The target was a bacterial protein containing a phospholipid/glycerol acyltransferase domain. Its binding site was a largely helical surface, rich in aromatic and aliphatic side chains, with several basic residues among them.

Target sequence: MNFIPAKESPVFIKVFRLYTKLLFKWRFKTVWLKQEYEPCSQCKTVYYLNHHSWWDGLIPLMLNEYRFRQQARAIMEDKQMKTYPLFRKIGAFSINRDNPRKAISSLRYAVQSFERDNASLFIYPEGTITPIGSSMNFENGLAWLHEKMDNVDFVPIGIYMHTIRHSKPELHLHVGRSIRLKDSLPKEEKTAHFENVLDQMLAELRETAGFDNREFEQFL

Starting design, a helical minibinder of 88 residues: MKKSYLLDLFEYLYEEDEELRELVEEYEDDKEFQEFEEIFFENFKEIEEDEELFDEMLNNPEYKESFEEIFKFHVKLMKEFLKERGGR

Modelled complex:
């Protein structure tokens, strides 16, 4: 499958963010946000997220358009981009994880995207949707990006959906703190650290979300 | 009767999109299908209430193209939602 580059449309983004906001308000009882990281006007950021459902694919749009306000891009599996070609208009570009040469080309495109002012990138480092409560299993793509970029913040985002209090699900989003790692660390050690941070955030969400929401605000 | 821009666009897309016509014929009385349709209409109402955005829409044909793309996405999403509800 051929590479599909991002082709952002400001008009499309304006309309689609409103549609997506209404869709989320219909789908979820409440969307909760705990935000520890706030990008500065010149900040460049890689956000990495767990992936529980197809709804997760729309979360980067909501976070960027209503909070981060960066020039966001996102990595998306090429088969999914064929099904939903409109995602390129909100900054998605394709990756073929089954072809190492094509996968590296997509990651180089990601690095090149950071030549733009206040650039950001959303990545799902697991590559697949994982069951809630399972252990994290990261690919080395995120560590590879960390090796290629200077002066870029790496920020975990935990996504947790539950029906503990209501039949209509509640969605909890935790935007964590920027992670500092030595550039010299091997990829496997960087990957393990990124995994551990997000895994700990998700464990905390599973124990507290729906029971104690004092650190969260309503988002959307 | 007075018609909104969105209603005219829906009538046009209904005539052009066979997948939508089939979905309507099968599910028109389904409550959740009706709720999904309402999301798209509410999207347009919010745009009309935003004077700056609505003025951009009237003066930029790219907005018509954007609504068409979102409409097609909306139809696919409705189909997926109704399919998952059925346990298929």
């Amino acid at each position: 499958m051929n590479f599909i580059p991002a082709k952002e449309s400001p008009v499309f983004i304006k309309v689609f963010r409103l549609y997506t906001k209404l869709l989320f308000k219909w789908r979820f009882k409440t969307v909760w946000l705990k935000q520890e990281y706030e990008p500065c006007s010149q900040c460049k950021t890689v956000y990495y997220l767990n992936h529980h459902s197809w709804w997760d694919g729309l979360i980067p749009l909501m976070l960027n358009e209503y909070r981060f306000r960066q020039q966001a891009r996102a990595i998306m599996e090429d088969k999914q981009m064929k099904t939903y070609p409109l995602f390129r208009k909100i900054g998605a570009f394709s990756i073929n994880r089954d072809n190492p040469r094509k996968a590296i080309s997509s990651l180089r495109y990601a690095v090149q995207s950071f030549e733009r002012d206040n650039a950001s990138l959303f990545i799902y480092p697991e590559g697949t949707i994982t069951p809630i409560g399972s252990s994290m299993n990261f690919e080395n793509g995120l560590a590879w990006l960390h090796e290629k970029m200077d002066n870029v913040d790496f920020v975990p985002i935990g996504i947790y959906m539950h029906t503990i209090r209501h039949s209509k699900p509640e969605l909890h989003l935790h935007v964590g703190r920027s992670i500092r790692l030595k550039d010299s660390l091997p990829k496997e050690e960087k990957t393990a650290h990124f995994e551990n941070v997000l895994d700990q955030m998700l464990a905390e969400l599973r124990e507290t979300a729906g029971f104690d929401n004092r650190e969260f605000e309503q988002f959307l | 009767m007075k018609k909104s821009y969105l209603l005219d666009l829906f009538e046009y897309l209904y005539e052009e999109d066979e997948e939508l016509r089939e979905l309507v014929e099968e599910y028109e009385d389904d409550k959740e299908f009706q709720e999904f349709e309402e999301i798209f209409f509410e999207n347009f109402k919010e745009i009309e209430e935003d004077e700056e955005l609505f003025d951009e829409m009237l003066n930029n044909p790219e907005y018509k193209e954007s609504f068409e793309e979102i409409f097609k996405f909306h139809v696919k999403l409705m189909k997926e939602f109704l399919k998952e509800r059925g346990g298929r």

Every structure and every verdict on binding here came from computation, and nothing was measured.

In the starting model, binder helix 3 lay along the target helix bearing Y19, L22, L23 and W26. Binder helix 5 covered target F12, V15, F16 and Y19, and reached across to W54 and the stretch from T83 to K89. Each candidate was made from, and compared with, the best design up to that point, called the parent sequence.

## Candidate 1: E80Q

The mutation E80Q, late in helix 5, ranked better than the starting design. Glutamate and glutamine both only grazed target Y84, although elsewhere binder N43 gained a contact with target L22. Removing a charge beside an aromatic surface may have lowered the cost of shedding water, but the contacts offered no clear explanation. Q80 was carried forward.

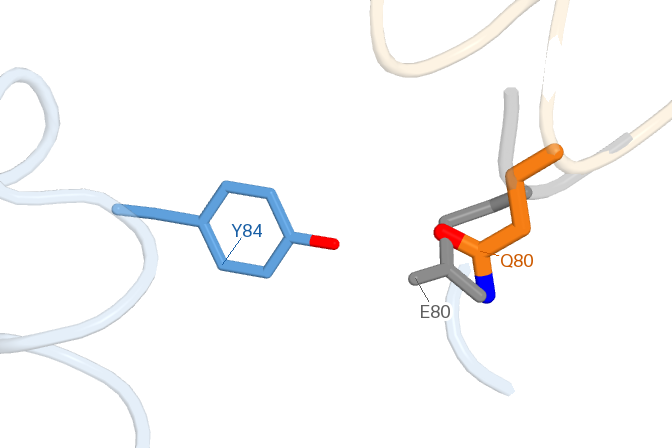
E80Q beside target Y84, with the old side chain in gray, the new one in orange and the target in blue. Dashes in these pictures mark polar contacts in a single prediction; the discussion ignores those that don't recur across predictions.

## Candidate 2: N43F and H74F

With N43F in helix 3 and H74F in helix 5, the design underperformed severely in silico. In the parent sequence, N43 had rested against target L22, while H74 had both leaned on and hydrogen-bonded to target Y19. The candidate could not be placed reliably on the target. Phenylalanine cannot supply that hydrogen bond, and a rigid ring at position 43 may have crowded the interface, so either mutation could have been responsible. Neither was kept.

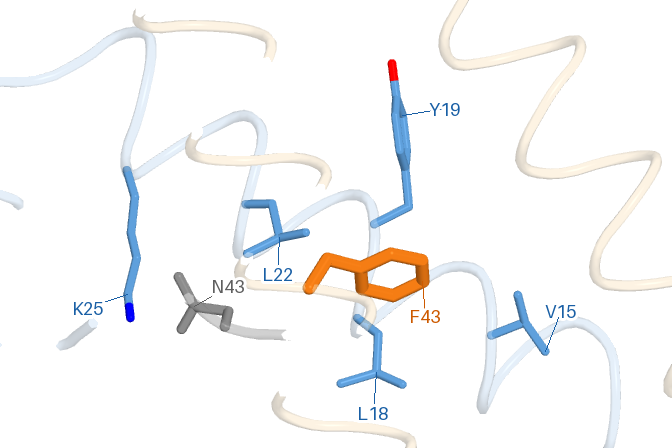
N43F, with the candidate laid onto the parent's pose, among target V15, L18, Y19, L22 and K25.

## Candidate 3: E69A

E69A, in helix 5, was predicted to be tolerated, with no real change in rank. The glutamate had lain against target F12, L86 and K89 and formed a salt bridge with K89, whereas alanine reached only F12. Elsewhere, binder I47 picked up target V15 and binder N43 lost target L22. The salt bridge seemed to contribute little on balance, as is common when water competes for the charges. The parent sequence retained E69.

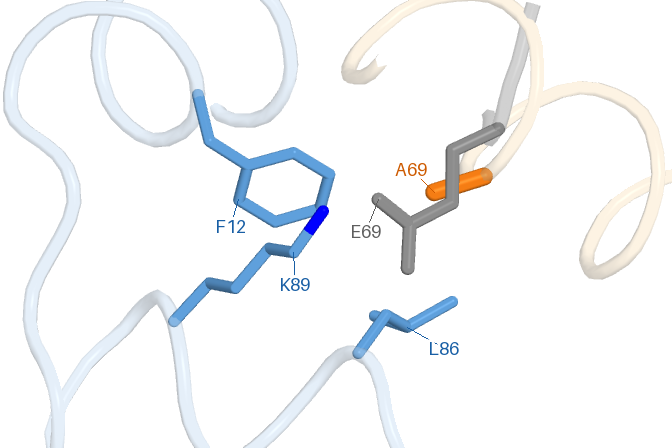
E69A with target F12, L86 and K89.

## Candidate 4: I70R

Introducing I70R in helix 5 was predicted to be highly damaging. Isoleucine had sat among target F12, V15, F16 and Y19, and with arginine there the model found no trustworthy binding arrangement. The likely reason was that a long, charged side chain had been forced into a nonpolar patch with nothing to neutralize it. I70 stayed.

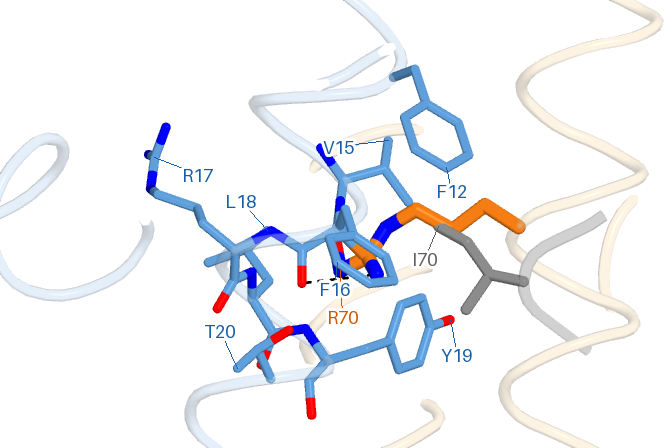
I70R facing target F12, V15, F16, Y19 and their neighbors.

## Candidate 5: F36D and F81W

The modelled interaction got weaker when F36D in helix 3 was combined with F81W in helix 5. Both phenylalanines had contacted target W26. D36 still did, while W81 lay against target R27 instead. Binder F40 gained contacts with target L22 and W26, but binder I39 lost target L22, and the salt bridge from binder E56 to target K14 disappeared. A carboxylate is a poor partner for the face of an indole ring, which made F36D a reasonable suspect, though this pair could not establish it. Both were dropped.

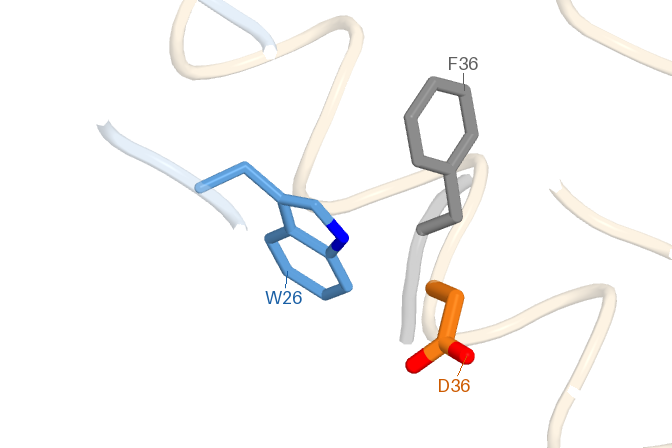
F36D next to target W26, with the old binder laid onto the new pose.

## Candidate 6: N43A and N60D

N43A in helix 3, together with N60D in the loop before helix 5, outperformed the parent sequence in silico. Position 43 exchanged its contact with target L22 for one with Y19, and D60 settled against target V11, which the asparagine had only brushed.

The neighborhood rearranged as well. Binder E56 and M57 took over target V11 from E62 and Y63, and binder I47 replaced Y63 against target V15. A small, helix-favoring alanine may have let helix 3 seat more comfortably, but its effect could not be separated from that of the loop mutation. Both joined Q80 in the parent sequence.

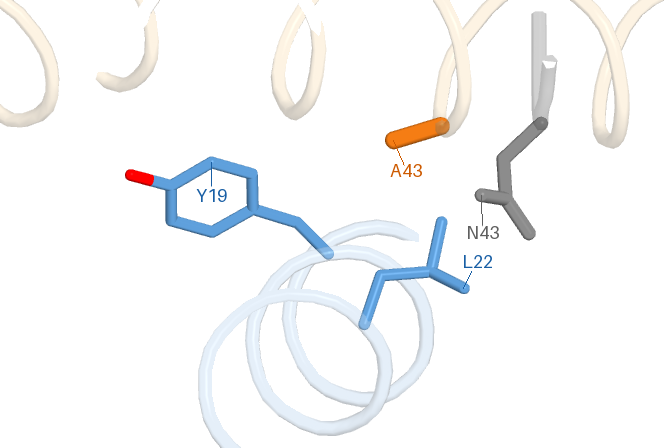
N43A with target Y19 and L22, the old binder superimposed on the new pose.

## Candidate 7: L53Y and F73Y

The candidate carrying L53Y in helix 4 and F73Y in helix 5 ranked far worse. L53 had lain along target K14, which Y53 scarcely reached. F73 had occupied a pocket lined by target F16, Y19, L58, Y84, L86 and F87, and Y73 kept these neighbors except L58. Binder E56 also lost its salt bridge to target K14, and target V11 passed from binder E56 and M57 back to Y63.

Burying a hydroxyl in so hydrophobic a pocket could have been costly, as could disturbing helix 4. Both mutations were discarded.

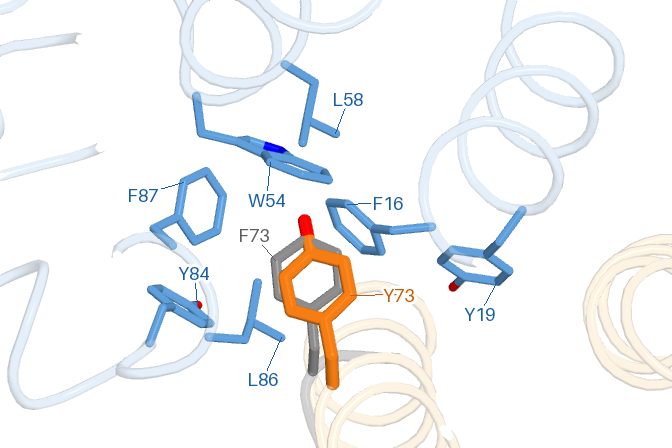
F73Y among target F16, Y19, W54, L58, Y84, L86 and F87.

## Candidate 8: F36W and E65K

Pairing F36W in helix 3 with E65K in helix 5 left the modelled interaction essentially unchanged. Tryptophan preserved the contacts with target L23 and W26 and extended to W55. E65 had formed salt bridges with target R88 and K89, whereas lysine found no lasting partner, and binder E69 lost its bridge to R88 too. Extra packing may have offset the lost charge pairing, or neither may have mattered much. The parent sequence stood.

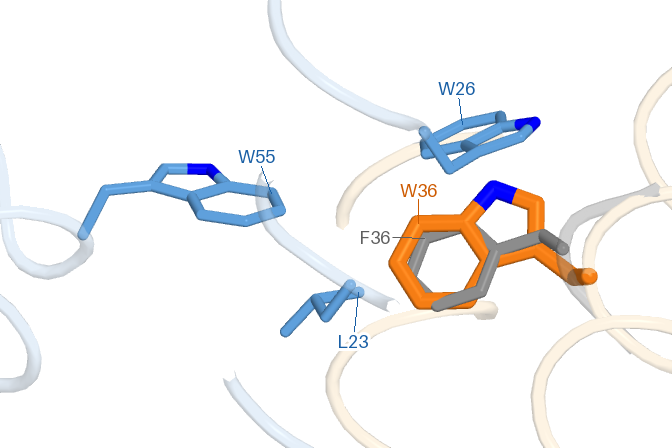
F36W with target L23, W26 and W55.

## Candidate 9: E35L and L77F

E35L in helix 3 and L77F in helix 5 were together predicted to destabilize the complex. E35 had contacted and hydrogen-bonded to target W26, while leucine made only a glancing approach. F77 kept the contacts of L77 with target L23 and W54 and added W55, so reaching more of the target was not enough. The missing hydrogen bond and crowding by the larger ring were both plausible causes. Neither mutation was retained.

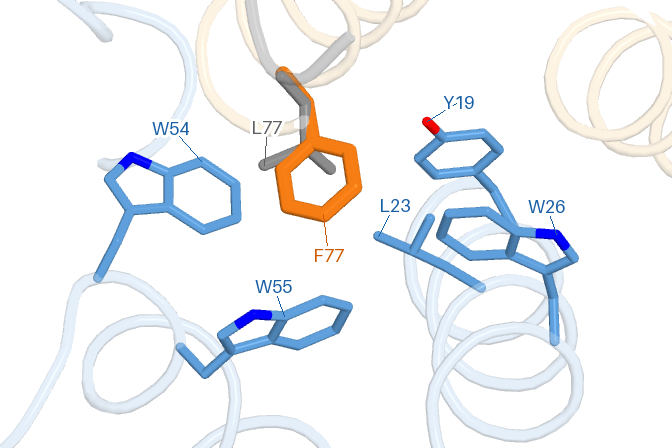
L77F amid target Y19, L23, W26, W54 and W55.

## Candidate 10: S66A

On its own, S66A in helix 5 underperformed in silico. Alanine still touched target F12 but could not make the serine's hydrogen bond to target K89. The salt bridge between binder E69 and target R88 also went, while binder F67 gained target V15. Apparently the hydroxyl had been useful, and alanine offered too little in exchange. Serine remained in place.

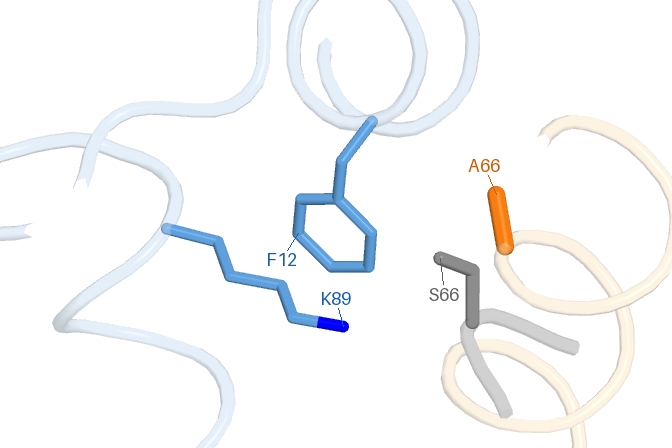
S66A with target F12 and K89.

## Candidate 11: F36L and E46L

Two mutations in helix 3, F36L and E46L, were jointly predicted to be advantageous. L36 held on to target W26 but no longer reached L23. L46 met the same target residues as the glutamate had, L18 and L22. Binder E42 gained target L22 and binder F81 gained target R27, while binder I39 lost target Y19 and binder K76 lost its hydrogen bond to the backbone of target T83.

Setting leucine instead of a charged group against the target's leucines was the most natural explanation, though neither mutation was tried alone. Both entered the parent sequence.

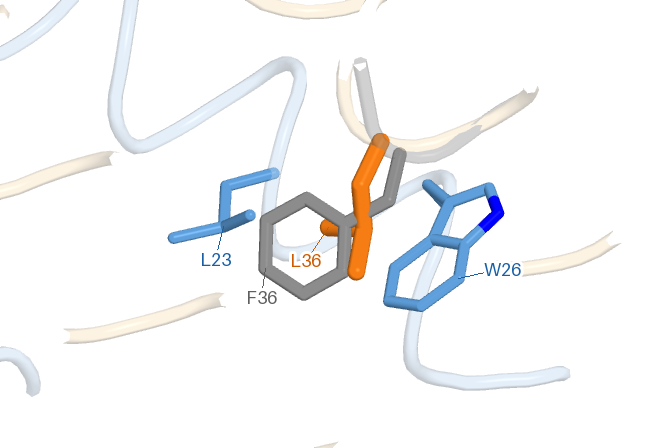
F36L beside target L23 and W26.

## Candidate 12: F81W

F81W in helix 5, this time alone, ranked level with the parent sequence. Either ring lay against target W26 and R27, so the larger one found no new partner, and binder E35 lost its packing against W26. This pointed toward F36D as the liability in candidate 5, with the caveat that the parent sequence had since changed. F81 was kept.

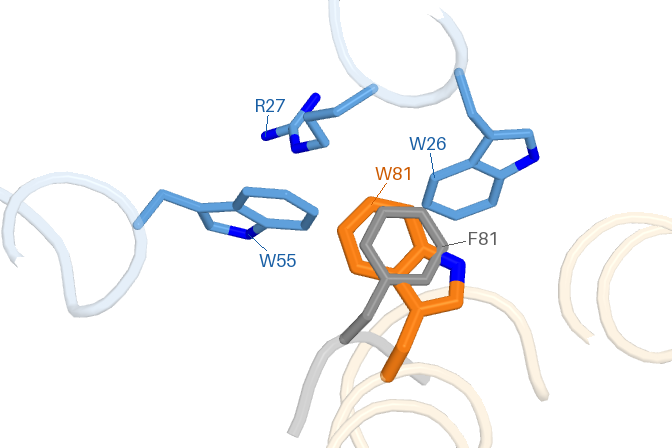
F81W near target W26, R27 and W55.

## Candidate 13: M57V and S66I

Combining M57V in helix 4 with S66I in helix 5 made no appreciable difference in silico. V57 rested on target V11, where methionine had only skimmed V11 and V15. I66 gave up the hydrogen bond to target K89 but spread across V11, F12 and V15. Binder E65 and E69 lost their salt bridges to target R88. Unlike alanine, isoleucine may have repaid the missing hydroxyl with hydrophobic contact, although V57 could also have helped. The pair was not adopted.

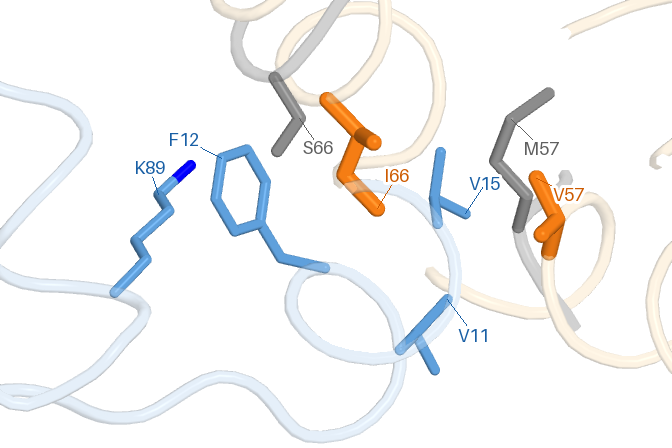
S66I and M57V with target V11, F12, V15 and K89.

## Candidate 14: L13A and F81W

L13A in helix 1, accompanied by F81W, was predicted to be neutral. Position 13 had no persistent contact with the target before or after. W81 touched target W26 but not R27. Binder E35 lost its hold on W26, while binder E32 gained a backbone hydrogen bond to it, which suggested that this tryptophan could be engaged in more than one way. The parent sequence was left as it was.

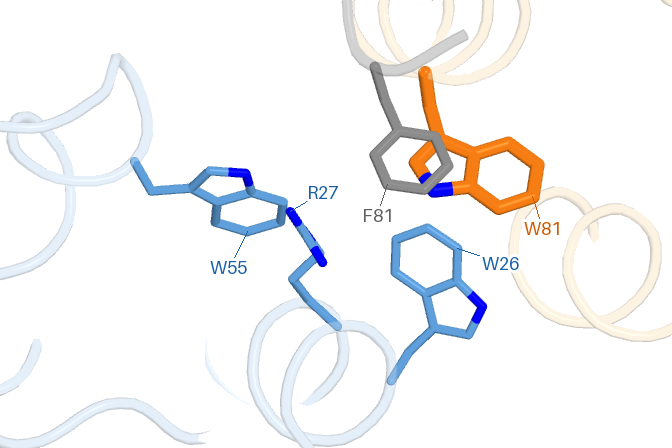
F81W in this candidate, with target W26, R27 and W55.

## Candidate 15: E32D and A43M

The ranking held steady with E32D and A43M, both in helix 3. Position 32 stayed against target W26 and position 43 against target Y19, while binder I39 shifted from target L22 to Y19. Position 43 therefore did not seem to require a tiny side chain, and flexible methionine may have found room that a rigid ring would not. Neither mutation was carried forward.

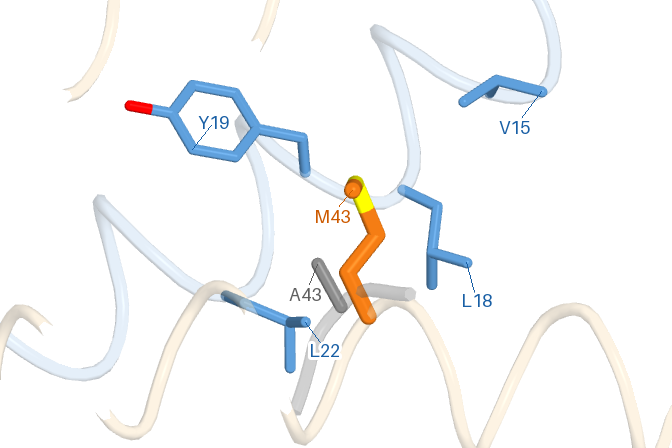
A43M facing target V15, L18, Y19 and L22.

## Candidate 16: L7I

L7I, in helix 1, was predicted neither to stabilize nor to destabilize the complex. Neither side chain made a sustained contact with the target, so this conservative exchange presumably left the interface alone. L7 was retained.

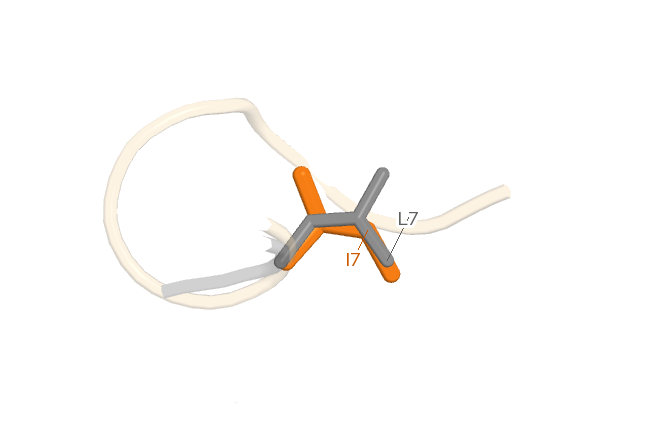
L7I, with no target residue close enough to be drawn.

## What the predictions favored

The best design was candidate 11, which carried F36L, N43A, E46L, N60D and E80Q. It ranked far better than the start, and its interface was predicted with confidence.

Final sequence: MKKSYLLDLFEYLYEEDEELRELVEEYEDDKEFQELEEIFFEAFKLIEEDEELFDEMLNDPEYKESFEEIFKFHVKLMKQFLKERGGR

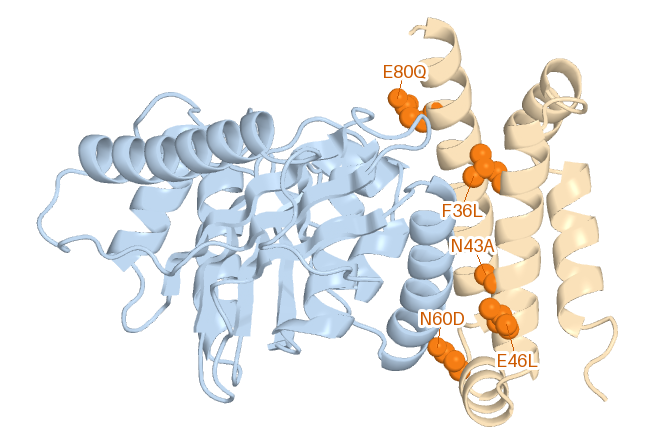
The final complex, with the target in pale blue, the binder in pale orange and the side chains that differ from the start as orange spheres.

The predictions favored a hydrophobic center on binder helix 5, with aliphatic I70 against target F12, F16 and Y19, F73 in the adjoining aromatic pocket, and L77 against target L23 and W54. Alongside it, they favored nonpolar residues on helix 3: leucine or an aromatic at 36 for target W26, alanine or methionine at 43 for Y19, and leucine at 46 for L18 and L22. At position 80, neutral glutamine was preferred to glutamate.

The best models also kept hydrogen bonds from binder H74 to target Y19, E35 to W26 and S66 to K89, though the last two appeared replaceable when other contacts compensated. The salt bridges from binder E65 and E69 to target R88 and K89 looked more dispensable, and a larger ring at 81 brought no predicted gain.

The clearest things to avoid were arginine in place of hydrophobic I70 and trimming S66 to alanine. On the less certain evidence of paired mutations, the predictions also disfavored leucine at 35, aspartate at 36, tyrosine at 53 or 73, and phenylalanine at 43, 74 or 77.